Engineer: How can a binder cover exposed methionine and isoleucine side chains when acidic residues sit right beside them? That is the problem at this site on the Rho-binding antiterminator from Pseudoalteromonas.

The target sequence is: MAKLISCGLYDYFEIVCMRNSEVVVSLKNKQQFSGTAKALIHENGTEFLSLMQSDQTLVNINLTDVTILSACNNAIEHHNFSVSLI

The starting 90-residue minibinder is: SRAERRLVRIADRILDLAERGEIPPDELIRELKKAIKDVLGAPDPSPEGLLLAEARARRVLRIFPGMADEEFRNLMIKLKRLFERNQPNV

The two are predicted to dock like this:
């Protein structure tokens, strides 16, 4: 059975992709990724954030693995935020 | 707006089915398409309402891509443009 994160939490990921925000994503395993939010992807019942890193590589991050999503370095200050997903 | 809320309600029903591993009936997909049209024609768009509406409709499309015909895809393009025109500039 596929697991979907709540719509309230999903909206934060959609916002950063719509804005192409620079983000820092922290995972349950304590890994951290940073880069530009590019897209949300659904494959085989799983949703991913596609993140463009500074070396121009893409990483696909399973939304259910994320503990903190931070949007940073935006010229419009209220577009910057940090939210706990756990 | 009321149109935006209705769209969100319909999309949430589809997402609830997806969480249970069920496929939405064609009638519900038609309702979602109509709800998108109603949002596009509504006189009172709101930035937050449009965010929710666009995000939920797009999530449905990502989960069930095979149900999107050309009309659905065109409606989503128009909805995205409406959202972009109405986002806050503060």

Analyst: The binder's third helix lies across that mixed surface, which includes the target's Asp11, Glu14, Ile15 and Met18. All structures and binding effects here are computed predictions, not experimental measurements.

Engineer: What about R59F+F83V? Binder Arg59 bonds to the target's Ile5 backbone, rests on Tyr10 and pairs with Glu47. Binder Phe83 touches target Met18.

Analyst: The predicted effect is negative, and no reliable pose emerges. Phenylalanine cannot supply arginine's polar bonds and valine has less reach, so either could be responsible.

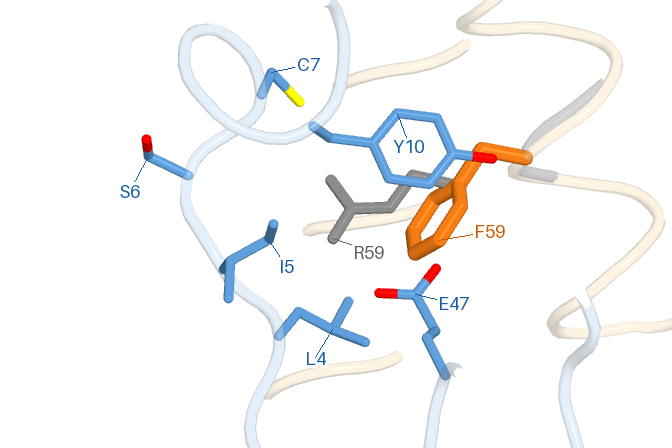
R59F, overlaid on the earlier pose near target Ile5, Tyr10 and Glu47, with the old side chain gray, the new orange and target residues blue. Here and below, any dashes link polar atoms that lie close in one sampled model; some don't hold up in repeat predictions, and the text doesn't count them.

Engineer: And E19D+F83L? Binder Glu19 only grazes target Ala2, Lys3 and Leu4, while Phe83 meets Met18.

Analyst: Predicted binding is about unchanged. Asp19 touches target Leu4 and hydrogen-bonds to its backbone, but Leu83 hardly reaches Met18. A gain may offset a loss, so the starting design stays.

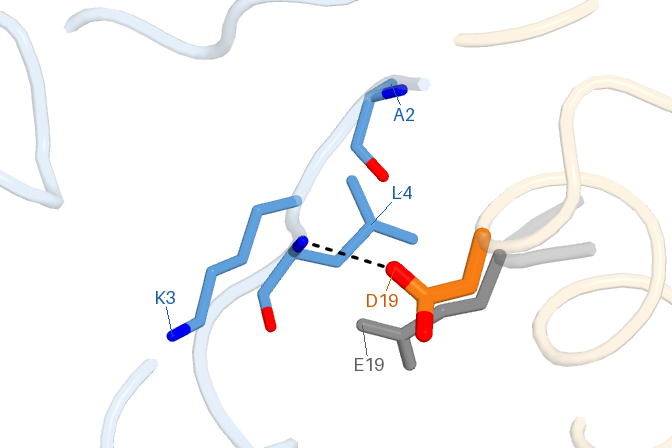
E19D beside target Ala2, Lys3 and Leu4.

Engineer: Suppose we take E19D+R56E. Besides shortening Glu19, this replaces binder Arg56, which touches target Cys7 and forms a salt bridge with Asp11.

Analyst: That is predicted to weaken binding, leaving the placement uncertain. E19D was tolerated in the previous pair, so suspicion falls on Glu56, which would put negative charge near target Asp11.

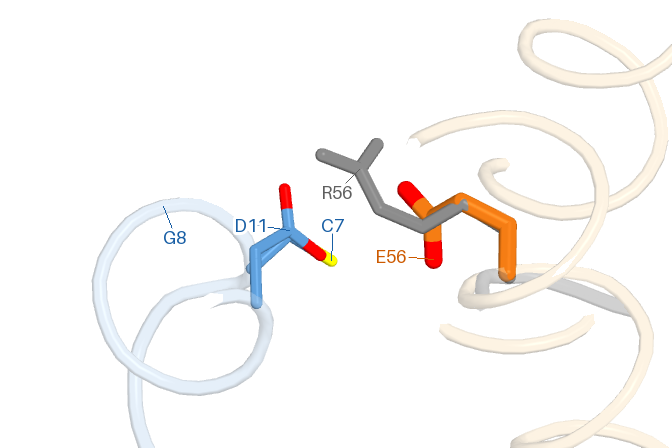
R56E, overlaid on the earlier pose near target Cys7, Gly8 and Asp11.

Engineer: What does E19W+R59F do to the binder's light contact with target Leu4 and its bonds to Ile5 and Glu47?

Analyst: It gives a poorer predicted binder, without a dependable pose. Both designs containing R59F fare badly, suggesting that arginine's polar bonds matter, though the bulky tryptophan could also contribute.

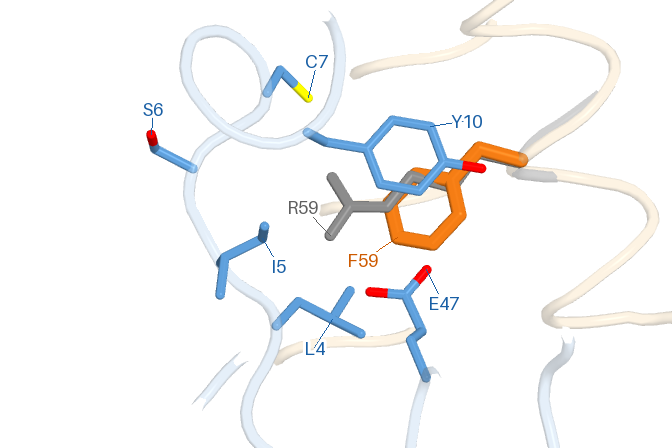
R59F, overlaid on the earlier pose near target Ile5, Tyr10 and Glu47.

Engineer: How about R20Q? Binder Arg20, in the first helix, has no consistent target contact.

Analyst: The predicted effect is neutral, and it is not kept. Gln20 also finds no lasting partner. Binder Glu54 no longer sits close to target Glu14, but with no evident benefit.

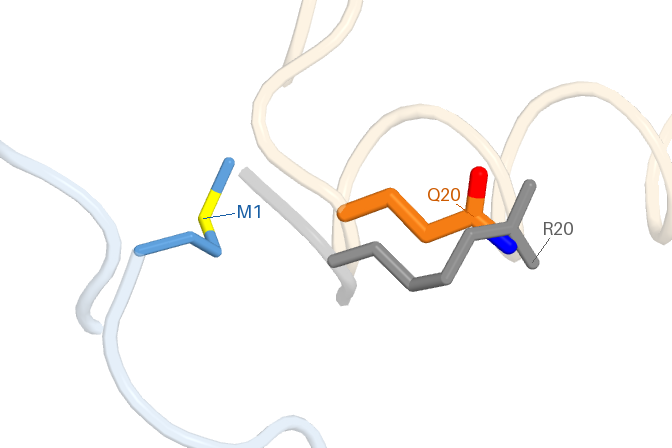
R20Q with target Met1.

Engineer: Consider A55Q+I63H. Binder Ala55 sits against target Glu14, and Ile63 against target Leu4 and His42.

Analyst: The pair is predicted to weaken binding, and the model cannot settle on a pose. Glutamine may crowd a tight space, or histidine may be too polar for the Leu4 contact.

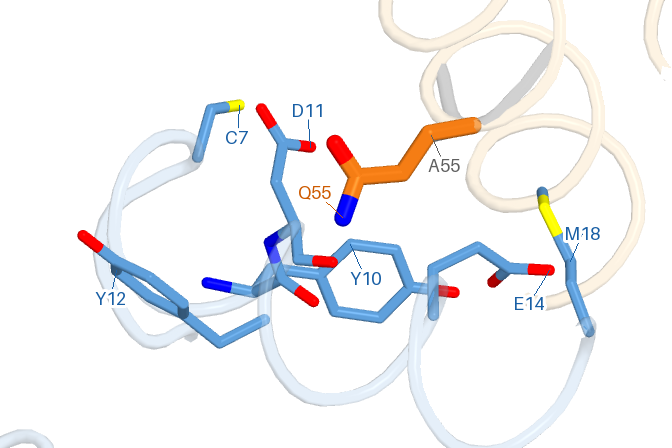
A55Q, overlaid on the earlier pose near target Tyr10, Asp11 and Glu14.

Engineer: What happens with E54L? Binder Glu54 touches target Met18 and lies near Glu14, another negative charge.

Analyst: It is a far better predicted binder and becomes the best design so far. Leu54 keeps the Met18 contact, probably suiting that nonpolar side chain while removing the repulsion. Binder Glu19 now leans on target Leu4 and Arg58 on Glu14, although Leu51 leaves Met18.

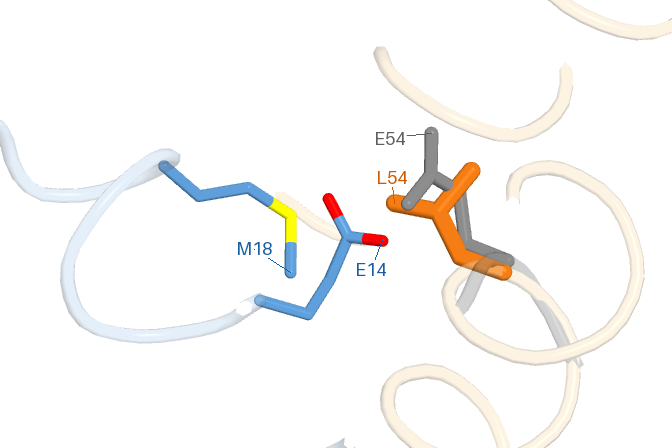
E54L beside target Glu14 and Met18.

Engineer: From there, what about R58Y+I63L? Binder Arg58 lies along target Glu14 in a salt bridge, and Ile63 meets Leu4 and His42.

Analyst: The predicted effect is strongly negative. Tyr58 scarcely reaches Glu14, whereas Leu63 keeps isoleucine's partners. Binder Leu15 gains target Cys7, and Glu19 slips off Leu4. The lost salt bridge is the likelier cause, though the replacements are not separated.

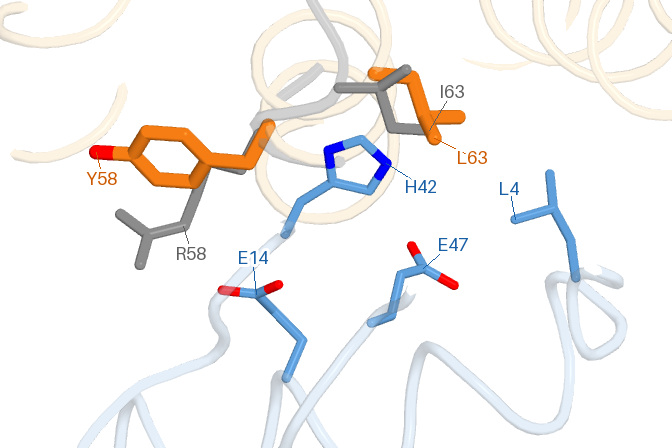
R58Y+I63L with target Leu4, Glu14, His42 and Glu47.

Engineer: And L51F+N89D? Binder Leu51 touches target Ile15, while Asn89, in the binder's tail, brushes Ile76.

Analyst: Together they are predicted to strengthen binding greatly, making this the best design so far. Phe51 spreads over target Asp11, Glu14, Ile15 and Met18, and Asp89 touches and hydrogen-bonds to target His78. Arg58 lies less closely along Glu14 but keeps its salt bridge. Either the broader ring or the new bond could explain the gain.

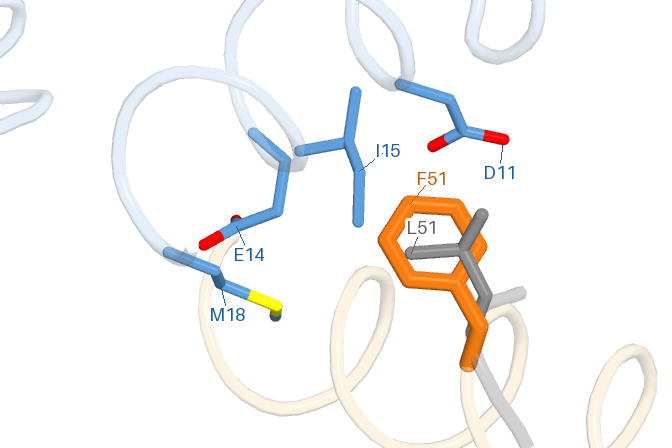
L51F against target Asp11, Glu14, Ile15 and Met18.

Engineer: What of L52I+Q87H? Binder Leu52 just skims target Asp11, and Gln87 has no regular partner.

Analyst: This is a better predicted binder, so both replacements carry forward. Their own contacts hardly change and do not explain it. Elsewhere, binder Asp89 settles against target Ile76 and Val90 against Met18, while Arg56 loses its Asp11 salt bridge. The effect may be indirect.

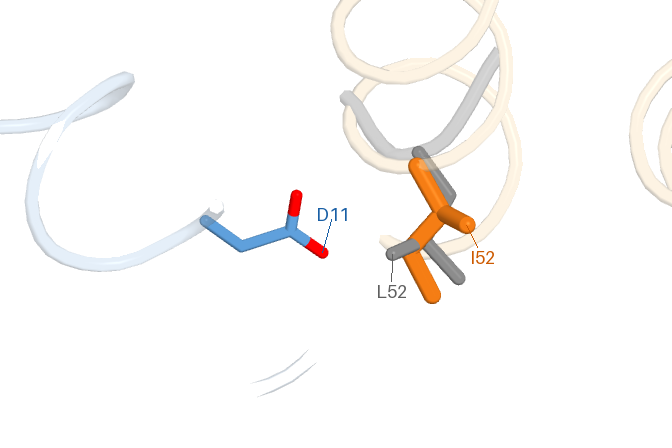
L52I near target Asp11.

Engineer: How does R58K fare, given binder Arg58's salt bridge with target Glu14?

Analyst: Predicted binding holds about level. Lys58 keeps the bridge and lies against Glu14, suggesting that either positive side chain serves. The best design so far retains arginine.

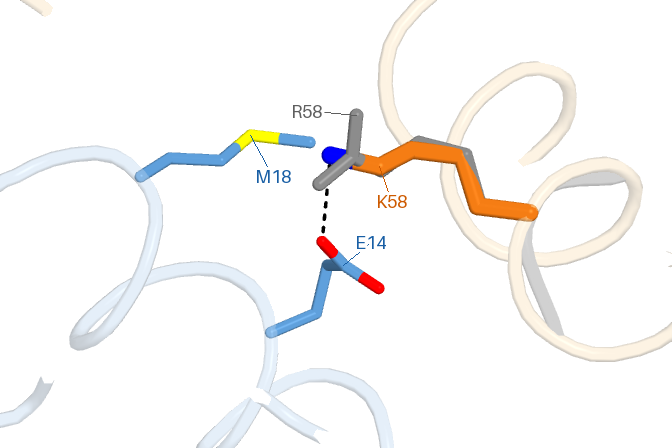
R58K beside target Glu14 and Met18.

Engineer: Take F51L+R62K. Binder Phe51 covers the patch around target Ile15. Arg62 pairs with target Glu14, touches Leu40, and hydrogen-bonds to Tyr10 and the Leu40 backbone.

Analyst: That is a much poorer predicted binder, even though the Arg56 bridge to target Asp11 returns. Leu51 reaches only Ile15 and Met18. Lys62 keeps the salt bridge and Leu40 contact but loses the hydrogen bonds, plausibly because an amine cannot span partners as arginine's broad guanidinium group does.

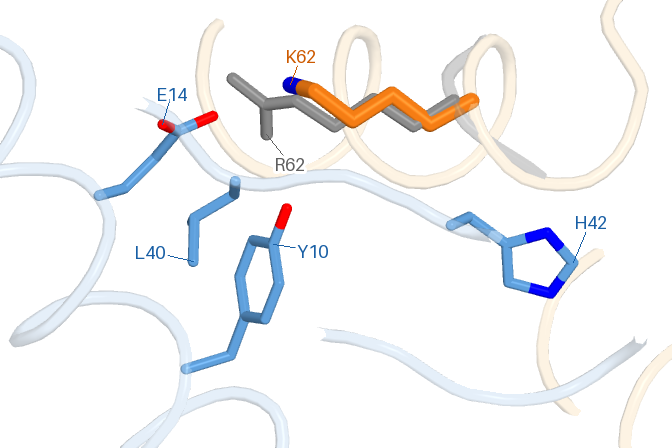
R62K among target Tyr10, Glu14, Leu40 and His42.

Engineer: What about R56K? In the best design so far, binder Arg56 rests against target Cys7.

Analyst: It is predicted to weaken binding sharply. Lys56 still touches Cys7, while binder Glu19 loses a hydrogen bond it had acquired with the target's Leu4 backbone. The local contacts do not explain so large a drop, but positive charge alone appears insufficient.

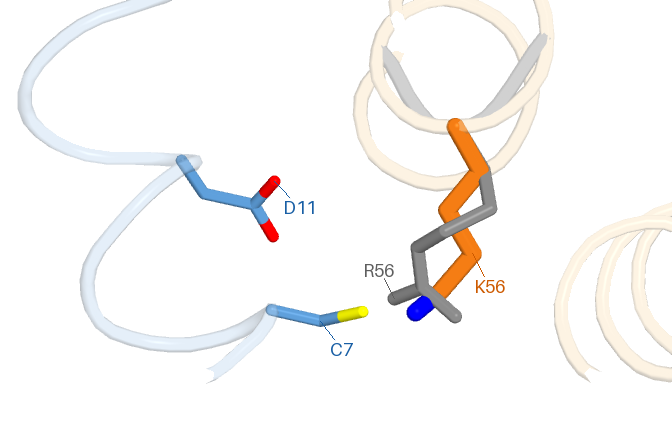
R56K near target Cys7 and Asp11.

Engineer: And F51L alone, replacing the binder's ring over target Asp11, Glu14, Ile15 and Met18?

Analyst: The predicted effect is negative. Leucine holds Ile15 and Met18 but misses the acidic residues, supporting the idea that the ring's wider coverage helps. The drop is smaller than with F51L+R62K, which implies that Lys62 carries its own cost.

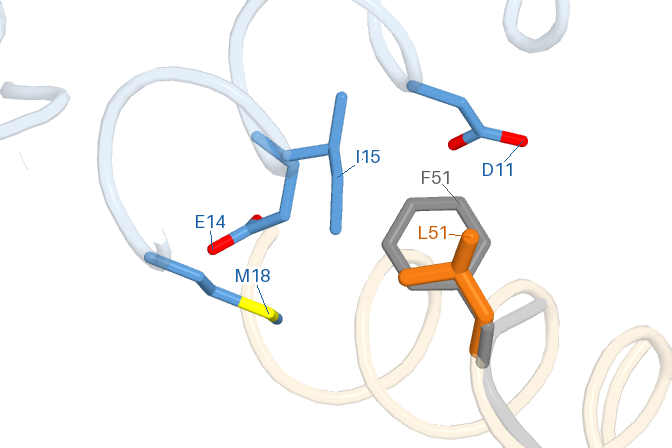
F51L against target Asp11, Glu14, Ile15 and Met18.

Engineer: What comes of A55E+I63R? Binder Ala55 adjoins target Glu14, and Ile63 lies on Leu4 and His42.

Analyst: The design is a far poorer predicted binder, with no trustworthy pose. Glutamate would bring bulk and like charge to Glu14, and arginine would put charge in a nonpolar contact. As with A55Q+I63H, neither position can be singled out.

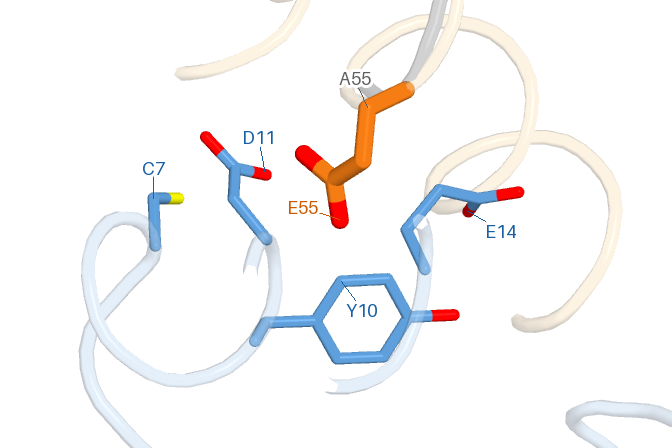
A55E, overlaid on the earlier pose near target Tyr10, Asp11 and Glu14.

Engineer: How about L54E, which puts the original acid where binder Leu54 touches target Met18?

Analyst: It is predicted to weaken binding. Glu54 makes no stable target contact, and binder Asp89 loses target Ile76. This again suggests that a nonpolar side chain suits the position.

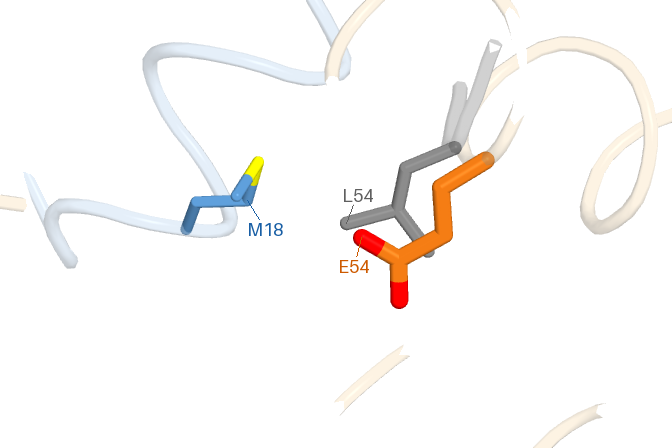
L54E near target Met18.

Engineer: Which design is best overall?

Analyst: The one carrying L51F+L52I+E54L+Q87H+N89D. It is a far better predicted binder than the start, with a confidently modelled interface.

Its sequence is: SRAERRLVRIADRILDLAERGEIPPDELIRELKKAIKDVLGAPDPSPEGLFIALARARRVLRIFPGMADEEFRNLMIKLKRLFERNHPDV

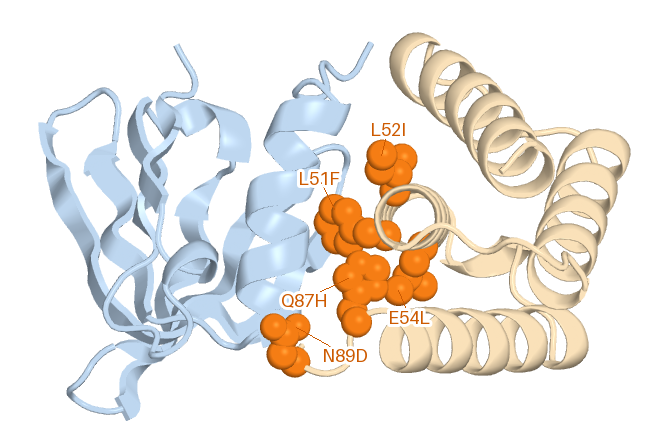
The final complex, with the target pale blue, the binder pale orange and side chains that differ from the start as orange spheres.

Engineer: So what does this target want from a binder?

Analyst: The predictions favor nonpolar cover beside positive charge, mostly from the binder's third helix. Phe51 spans the patch around target Ile15, and Leu54 meets Met18, which binder Phe83 and Val90 also touch. Position 58 takes arginine or lysine opposite target Glu14. Arginine is preferred at 56, against target Cys7, and apparently at 59 and 62, where it links the target's acidic side chains and exposed backbone. At the edge, binder Leu15 and Glu19 hold target Leu4.

Small Ala55 and nonpolar Ile63 look worth keeping, though they were only replaced in pairs. The predictions argue against acids at binder positions 54 to 56, aromatic rings in place of Arg58 or Arg59, and assuming that lysine can always stand in for arginine.